# Nanobody variants against a bacterial ribonuclease P protein

The nanobody covered a surface of the bacterial ribonuclease P protein component made up of helices, an adjoining loop and a patch of strands. Aromatic and aliphatic side chains lay there among charged ones.

Target sequence: MKTLILPKTLLLVKPWQYKKVYDQGKRVRGHNFTLIYLPNSTAGNKLGISIHGVRQAVCRNRIKRIIREFFRQHRDFIEPFSDVVVAVRPGFVPNSPQEVEAAVSALLARRKWAGKETDSGAVAMKVS

Starting nanobody: EVQLVESGGRLVRTGGSLRLSCAASGFTFSEYYMGWFRQAPGKEREVVAAILSRSPMAWHADSVKGRFTISRDNAKNTVYLQMNSLKPEDTAVYYCAAQGANLYYDNGEIYWGQGTQVTVSS

Backbone model:
Amino acid sequence: MKTLILPKTLLLVKPWQYKKVYDQGKRVRGHNFTLIYLPNSTAGNKLGISIHGVRQAVCRNRIKRIIREFFRQHRDFIEPFSDVVVAVRPGFVPNSPQEVEAAVSALLARRKWAGKETDSGAVAMKVS
Amino acid sequence: EVQLVESGGRLVRTGGSLRLSCAASGFTFSEYYMGWFRQAPGKEREVVAAILSRSPMAWHADSVKGRFTISRDNAKNTVYLQMNSLKPEDTAVYYCAAQGANLYYDNGEIYWGQGTQVTVSS
Repeated sequence: MKTLILPKTLLLVKPWQYKKVYDQGKRVRGHNFTLIYLPNSTAGNKLGISIHGVRQAVCRNRIKRIIREFFRQHRDFIEPFSDVVVAVRPGFVPNSPQEVEAAVSALLARRKWAGKETDSGAVAMKVS
Repeated sequence: EVQLVESGGRLVRTGGSLRLSCAASGFTFSEYYMGWFRQAPGKEREVVAAILSRSPMAWHADSVKGRFTISRDNAKNTVYLQMNSLKPEDTAVYYCAAQGANLYYDNGEIYWGQGTQVTVSS
């Protein structure tokens, strides 16, 4: 039985939406997951979930459900409003939305205040 | 001009509680990540808690998780740190910090308050 459904307008559903974010977005790498985000000039963040190396469909669907519930609770977690892909690797196995919140909040706090580069997708800086 | 003014630091007994406040001015408060750092004698400044600009999402360091709670009141341009179950190792100067929430442009600059002393005695 479904607990809560995110509006379809808040989700990335088409492969080309994911590809655009992967191609043009900034990356912040966490432990066994990466946030990839590209500003979308819309009224809110949109969520995509990409799960790699998890064979069992039950496990993938559980991870997706937990991440969607985190997003339902924290829709504005990326600024400016962006298309956001949560790219999951083996080993990222949250048991609750609160565990996703803890992982994401730690990653964003470290990017802002740990004094080290958090852009692990290393894009050559352009000088304008 | 950006200003962060901490208040509420004082001497408290082990097991006690204390609430720190940080009044912010000179920027659009709702567009900034807010945080609390601390620096104990002989140690590096460390982040204790952080709170996002628009989401109620907050992060707490493992050393204070379950005891400290960061919160913000955007109407009052104020960030708080509620500290419960205080221990002698929480003794430090506590600093309020602000950084713009925009993750796409790397503007990087962190604004600091002057600090407020918290001392936890046995």

Every structure and binding verdict here came from computation, and none was measured. Residues are numbered sequentially along each chain, without an antibody numbering scheme.

At the start, the binder's CDR2 lay against target His74, Glu79 and the helix around Ser105. CDR3 stretched from target Lys112 and Trp113 to the strand residues Lys26 and Tyr37 through Pro39. Each trial edited the working design, meaning the best binder so far.

Trial 1. The edit p.Ile110Met replaced a CDR3 isoleucine resting on target Trp113. Predicted affinity stayed about the same, and the edit was not kept. Methionine held that contact and reached target Lys116, while binder Tyr104 left target Pro80. Either hydrophobic side chain seemed adequate.

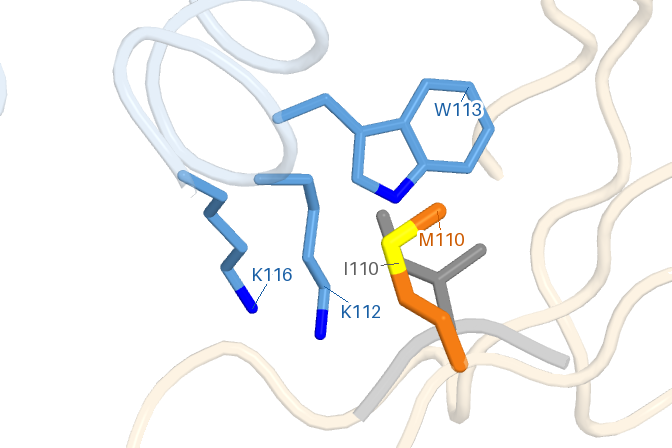
The p.Ile110Met site, with the old side chain gray, the new one orange, and target Lys112, Trp113 and Lys116 blue. Only one of the repeated predictions is pictured each time, with dashes for its possible hydrogen bonds; some don't hold up in repeat predictions, and the text doesn't count them.

Trial 2. In CDR3, p.Asn102Asp put a charge on a residue that touched target Pro80 and hydrogen-bonded through its backbone to target Lys112. The computed verdict was an improved binder, which became the working design. Aspartate made the same contacts, although binder Tyr104 lost Pro80. Attraction to the nearby lysine may have helped, but no salt bridge appeared.

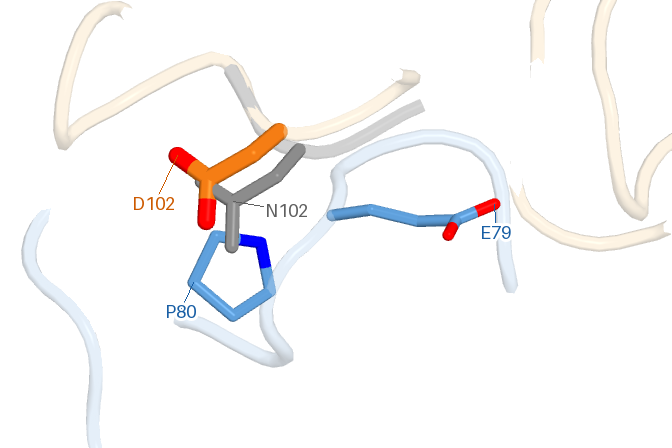
The p.Asn102Asp site beside target Glu79 and Pro80.

Trial 3. Two CDR3 edits, p.Gly100Asp and p.Tyr104Val, came together. The glycine backbone had bonded to target Lys112, while the tyrosine lay across target Lys26, Tyr37, Leu38 and Pro39 and hydrogen-bonded to Gln24 and Lys26. The pair was a predicted regression and was dropped. Asp100 kept the backbone bond. Valine touched target Lys26, Pro39 and Pro80 but lost both hydrogen bonds. Reduced strand coverage was a plausible cause, though neither edit was isolated.

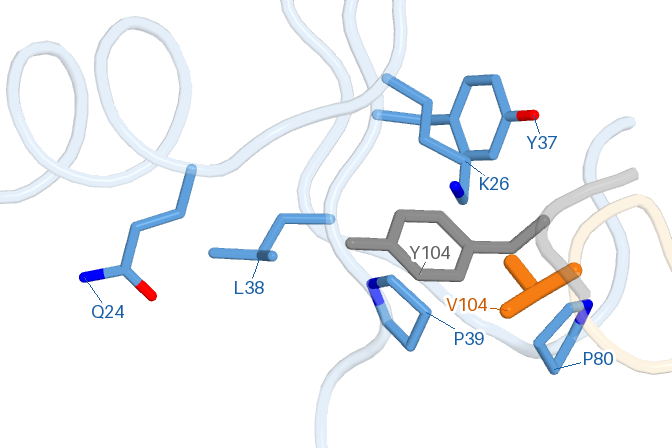
The p.Tyr104Val site with target Gln24, Lys26, Tyr37, Leu38, Pro39 and Pro80.

Trial 4. The edit p.Tyr104Trp enlarged the ring lying on those target strands. Its modelled influence on binding was roughly neutral, so tyrosine stayed. Tryptophan retained the strand packing and added target Gly25 and Pro80, but lost the bond to Gln24. Another broad aromatic face could apparently do the same job.

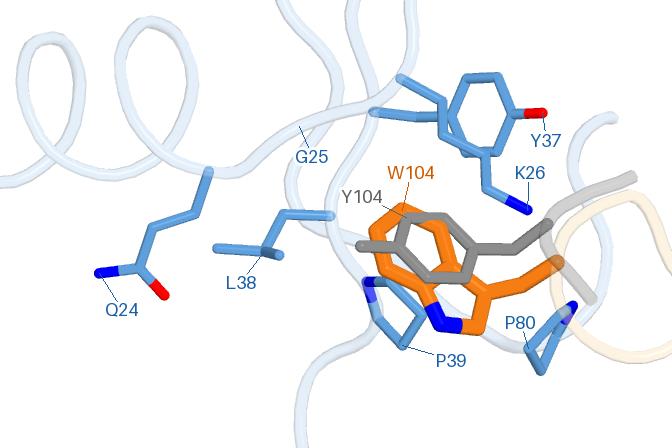
The p.Tyr104Trp site with target Gln24 through Lys26, Tyr37 through Pro39, and Pro80.

Trial 5. With p.Asp102Tyr, a bulky ring replaced the aspartate beside target Pro80 and Lys112. The variant was predicted to be a severely compromised binder and was discarded. It could not be placed reliably on the target, so crowding and loss of charge remained only possible explanations.

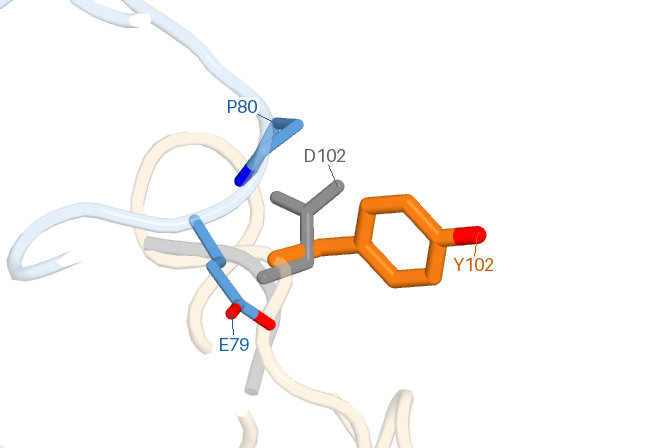
The p.Asp102Tyr site near target Glu79 and Pro80.

Trial 6. In CDR2, p.Arg54Lys exchanged an arginine that touched target Asp76 and formed a salt bridge with Glu79. It brought no clear shift in expected binding, and arginine remained. Lysine lost Asp76 but preserved the salt bridge, suggesting that positive charge mattered more than shape beside this acidic loop.

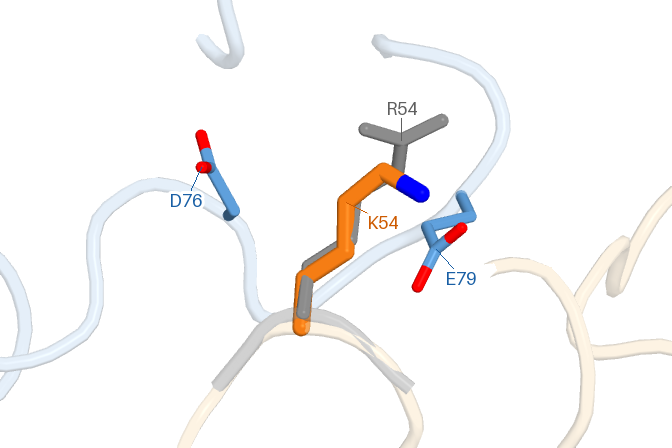
The p.Arg54Lys site with target Asp76 and Glu79.

Trial 7. The edit p.Pro56Tyr replaced a CDR2 proline lying against target His74. Predicted affinity was essentially unchanged, and proline stayed. Tyrosine found no lasting partner, while binder Ser55 traded its hydrogen bond to His74 for contact with target Phe77. The proline's contact therefore looked dispensable.

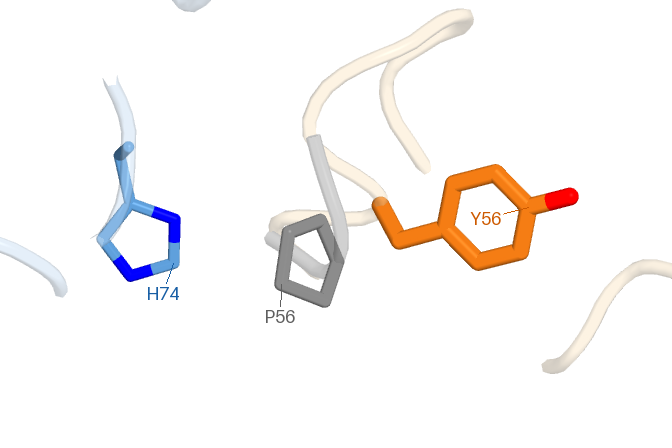
The p.Pro56Tyr site beside target His74.

Trial 8. The edit p.Ser53Gly removed the side chain of a CDR2 serine that hydrogen-bonded to target Glu79. The prediction was an improved binder, and Gly53 joined Asp102 in the working design. Glycine only grazed Glu79, so the contacts did not explain the gain. Extra backbone freedom may have eased the loop's fit.

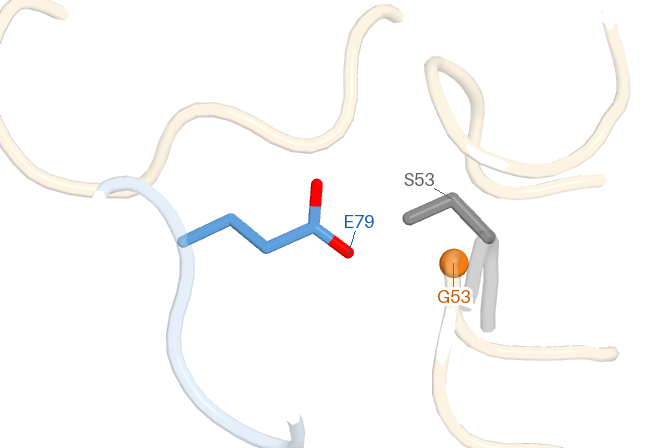
The p.Ser53Gly site beside target Glu79.

Trial 9. The edit p.Asp102Asn restored the neutral amide where aspartate met target Pro80 and Lys112. This was a computed step back from the working design, which kept aspartate. Asparagine held the backbone bond to Lys112 but lost Pro80, as did binder Tyr105. Together with trial 2, this suggested a preference for negative charge here.

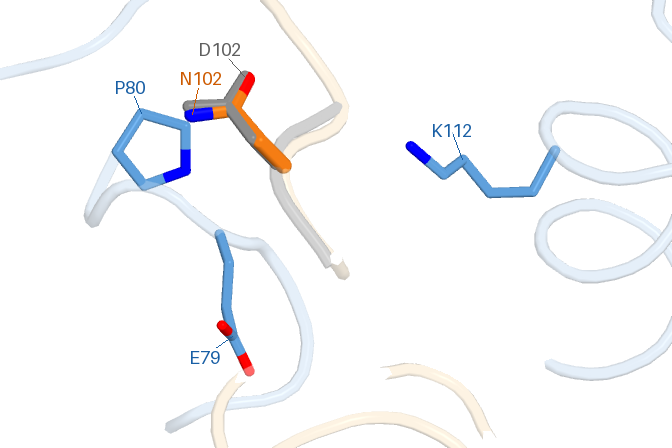
The p.Asp102Asn site with target Glu79, Pro80 and Lys112.

Trial 10. In CDR3, p.Gln99Lys accompanied p.Tyr105Asp. The glutamine had touched and hydrogen-bonded to target Trp113, and the tyrosine had rested on target Pro39 and Pro80. Together the edits disfavored modelled binding, and neither was kept. Lysine contacted target Lys112 and Trp113 and bonded to the Lys112 backbone, whereas aspartate left both prolines. Losing that ring packing may have been costly, but the two effects could not be separated.

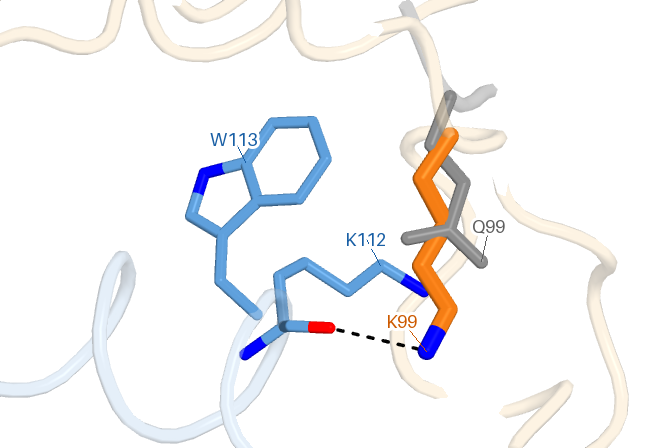
The p.Gln99Lys site with target Lys112 and Trp113.

Trial 11. The edit p.Tyr104Gly removed the ring covering target Lys26 and Tyr37 through Pro39. The variant behaved as a much poorer binder in the prediction and was set aside. Glycine merely brushed target Pro80, binder Leu103 lost its bond to target Tyr37, and binder Tyr105 left both prolines. The ring probably steadied its neighbors as well as making its own contacts.

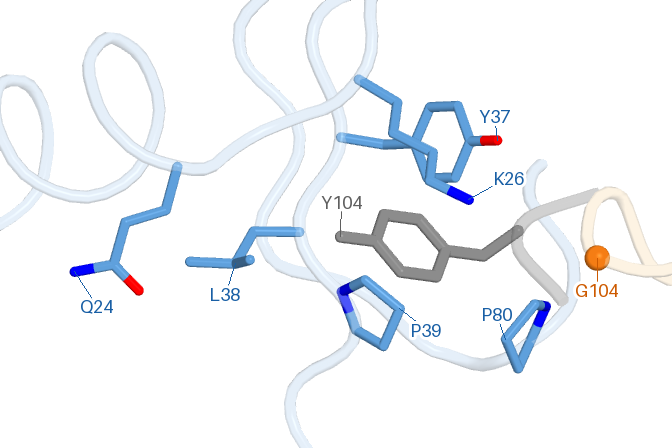
The p.Tyr104Gly site with target Gln24, Lys26, Tyr37 through Pro39, and Pro80.

Trial 12. The edits p.Gly35Phe in CDR1 and p.Asp106Asn in CDR3 changed residues in marginal contact with target Trp113 and Lys112, respectively. Introducing them gave a steep decline in expected binding, and both were dropped. No dependable binding arrangement emerged. Phenylalanine might have crowded Trp113, although the lost charge could also have contributed.

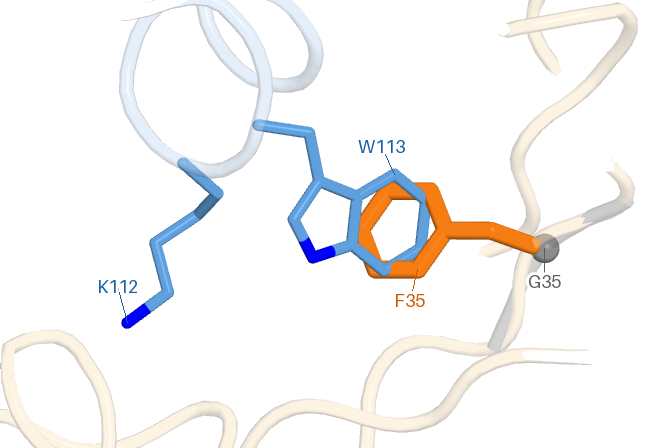
The p.Gly35Phe site, overlaid on the earlier design's pose, with target Lys112 and Trp113.

Trial 13. The single edit p.Gly35Arg put a long, charged side chain where glycine had scarcely met target Trp113. Predicted affinity fell, and glycine stayed. Arginine touched Trp113 and bonded to the backbone of target Ala109, but the binder shifted and its Tyr33 lost target Lys112 and Trp113. Glycine likely left room that the tryptophan needed.

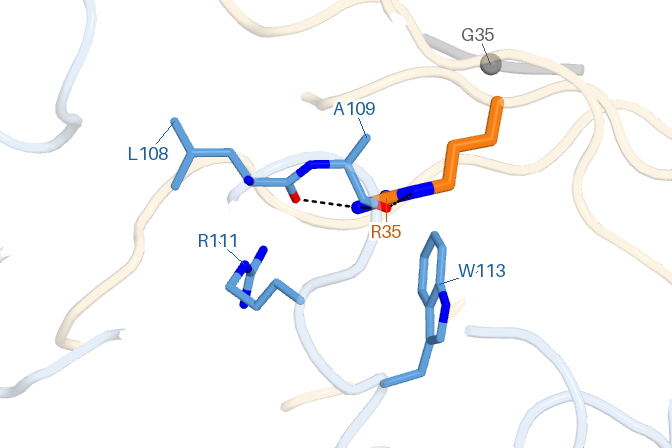
The p.Gly35Arg site with target Leu108, Ala109, Arg111 and Trp113.

Trial 14. With p.Tyr104Asn, a short amide replaced the ring spanning the target strands. The edit was predicted to disfavor binding and was not retained. Asparagine hydrogen-bonded to target Lys26 and touched Pro80 but gave up Tyr37 through Pro39. A polar contact apparently could not replace broad aromatic packing.

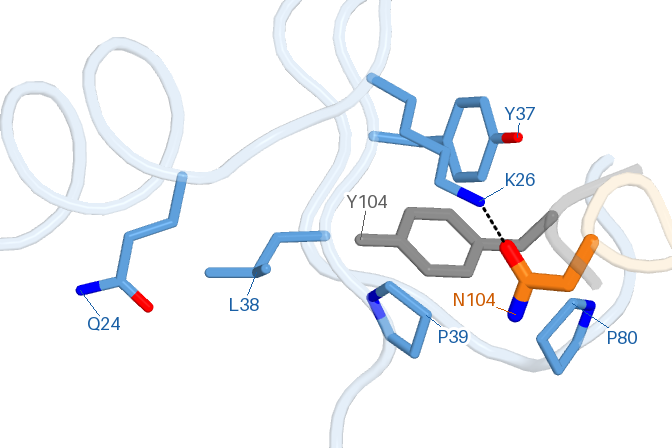
The p.Tyr104Asn site with target Gln24, Lys26, Tyr37 through Pro39, and Pro80.

Trial 15. The edit p.Met57Tyr was paired with p.Tyr104Asp. The CDR2 methionine had nestled among target Phe70, His74, Glu101, Val104 and Ser105, while the tyrosine covered the strands. The computed result was a large regression, and the working design stood. With no trustworthy placement, new contacts were unknown. Both edits altered well-packed residues, so either could have been responsible.

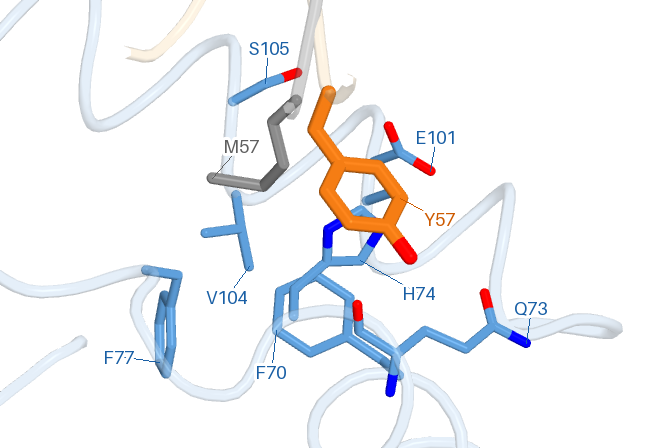
The p.Met57Tyr site, overlaid on the earlier design's pose, with target Phe70, His74, Glu101, Val104 and Ser105.

Trial 16. The edit p.Met57His alone replaced the methionine in that same target pocket. It strongly weakened modelled binding and was rejected. Histidine hydrogen-bonded to target His74 and touched Glu101, but lost Phe70, Val104 and Ser105 as the binder shifted. A rigid, polar ring probably suited this partly hydrophobic pocket less well than flexible methionine.

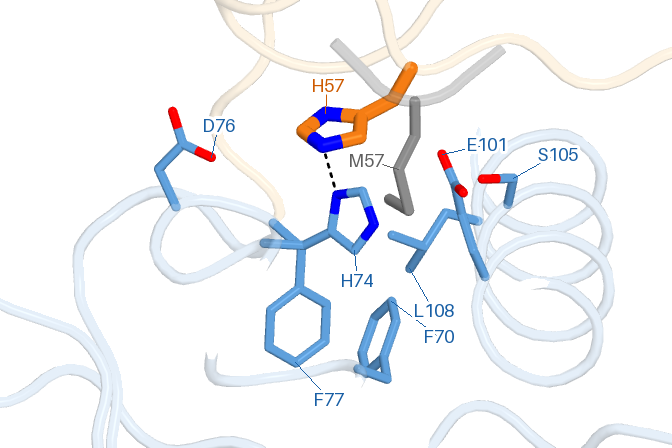
The p.Met57His site with target Phe70, His74, Phe77, Glu101 and Ser105.

Trial 17. The edits p.Leu52Ser and p.Gln99Arg replaced a CDR2 leucine touching target Ser105 and the CDR3 glutamine bonded to target Trp113. The variant was predicted to be an improved binder, and both edits were carried forward. Serine had no stable contact, but the backbone of binder Ala58 gained a bond to Ser105. Arginine lay against target Lys112 and Trp113 and bonded to the Lys112 backbone. Lysine had made the same contacts in trial 10, so these alone did not explain the gain, and neither edit could be credited separately.

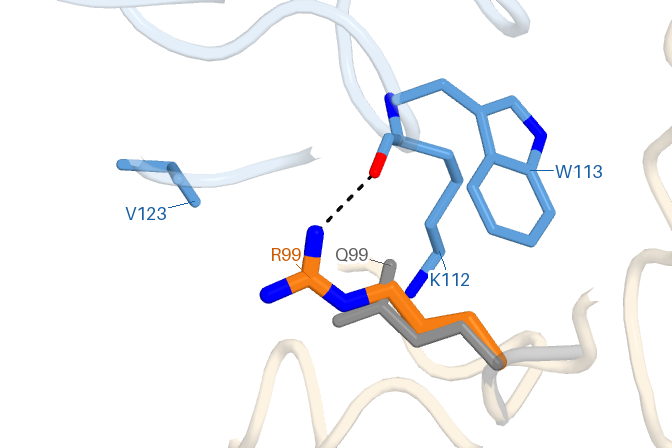
The p.Gln99Arg site with target Lys112, Trp113 and Val123.

The best design overall carried p.Leu52Ser, p.Ser53Gly, p.Gln99Arg and p.Asn102Asp. Its predicted binding was far better than that of the start, and its interface was modelled with confidence.

Final nanobody: EVQLVESGGRLVRTGGSLRLSCAASGFTFSEYYMGWFRQAPGKEREVVAAISGRSPMAWHADSVKGRFTISRDNAKNTVYLQMNSLKPEDTAVYYCAARGADLYYDNGEIYWGQGTQVTVSS

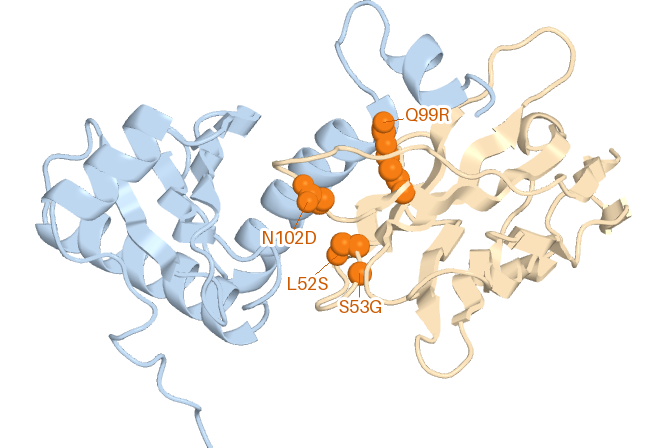
The whole final complex, with the target pale blue, the binder pale orange, and side chains that differ from the start as orange spheres.

The predictions favored two packing anchors on the binder: flexible, hydrophobic Met57 against target Phe70 and Val104, and a large aromatic, tyrosine or tryptophan, at binder position 104 over the strands. Binder Leu103 and Tyr105 extended that strand contact. Target Trp113 was best accommodated with glycine at binder position 35, among binder Tyr33, Phe37 and a hydrophobic residue at 110.

Elsewhere on the binder, the predictions favored aspartate at 102 and glycine at 53, and accepted arginine or lysine at 54 opposite target Glu79. Ser52 and Arg99 were supported only as a pair. The predictions weighed against small side chains at 104, histidine at 57, and bulky ones at 35 or 102.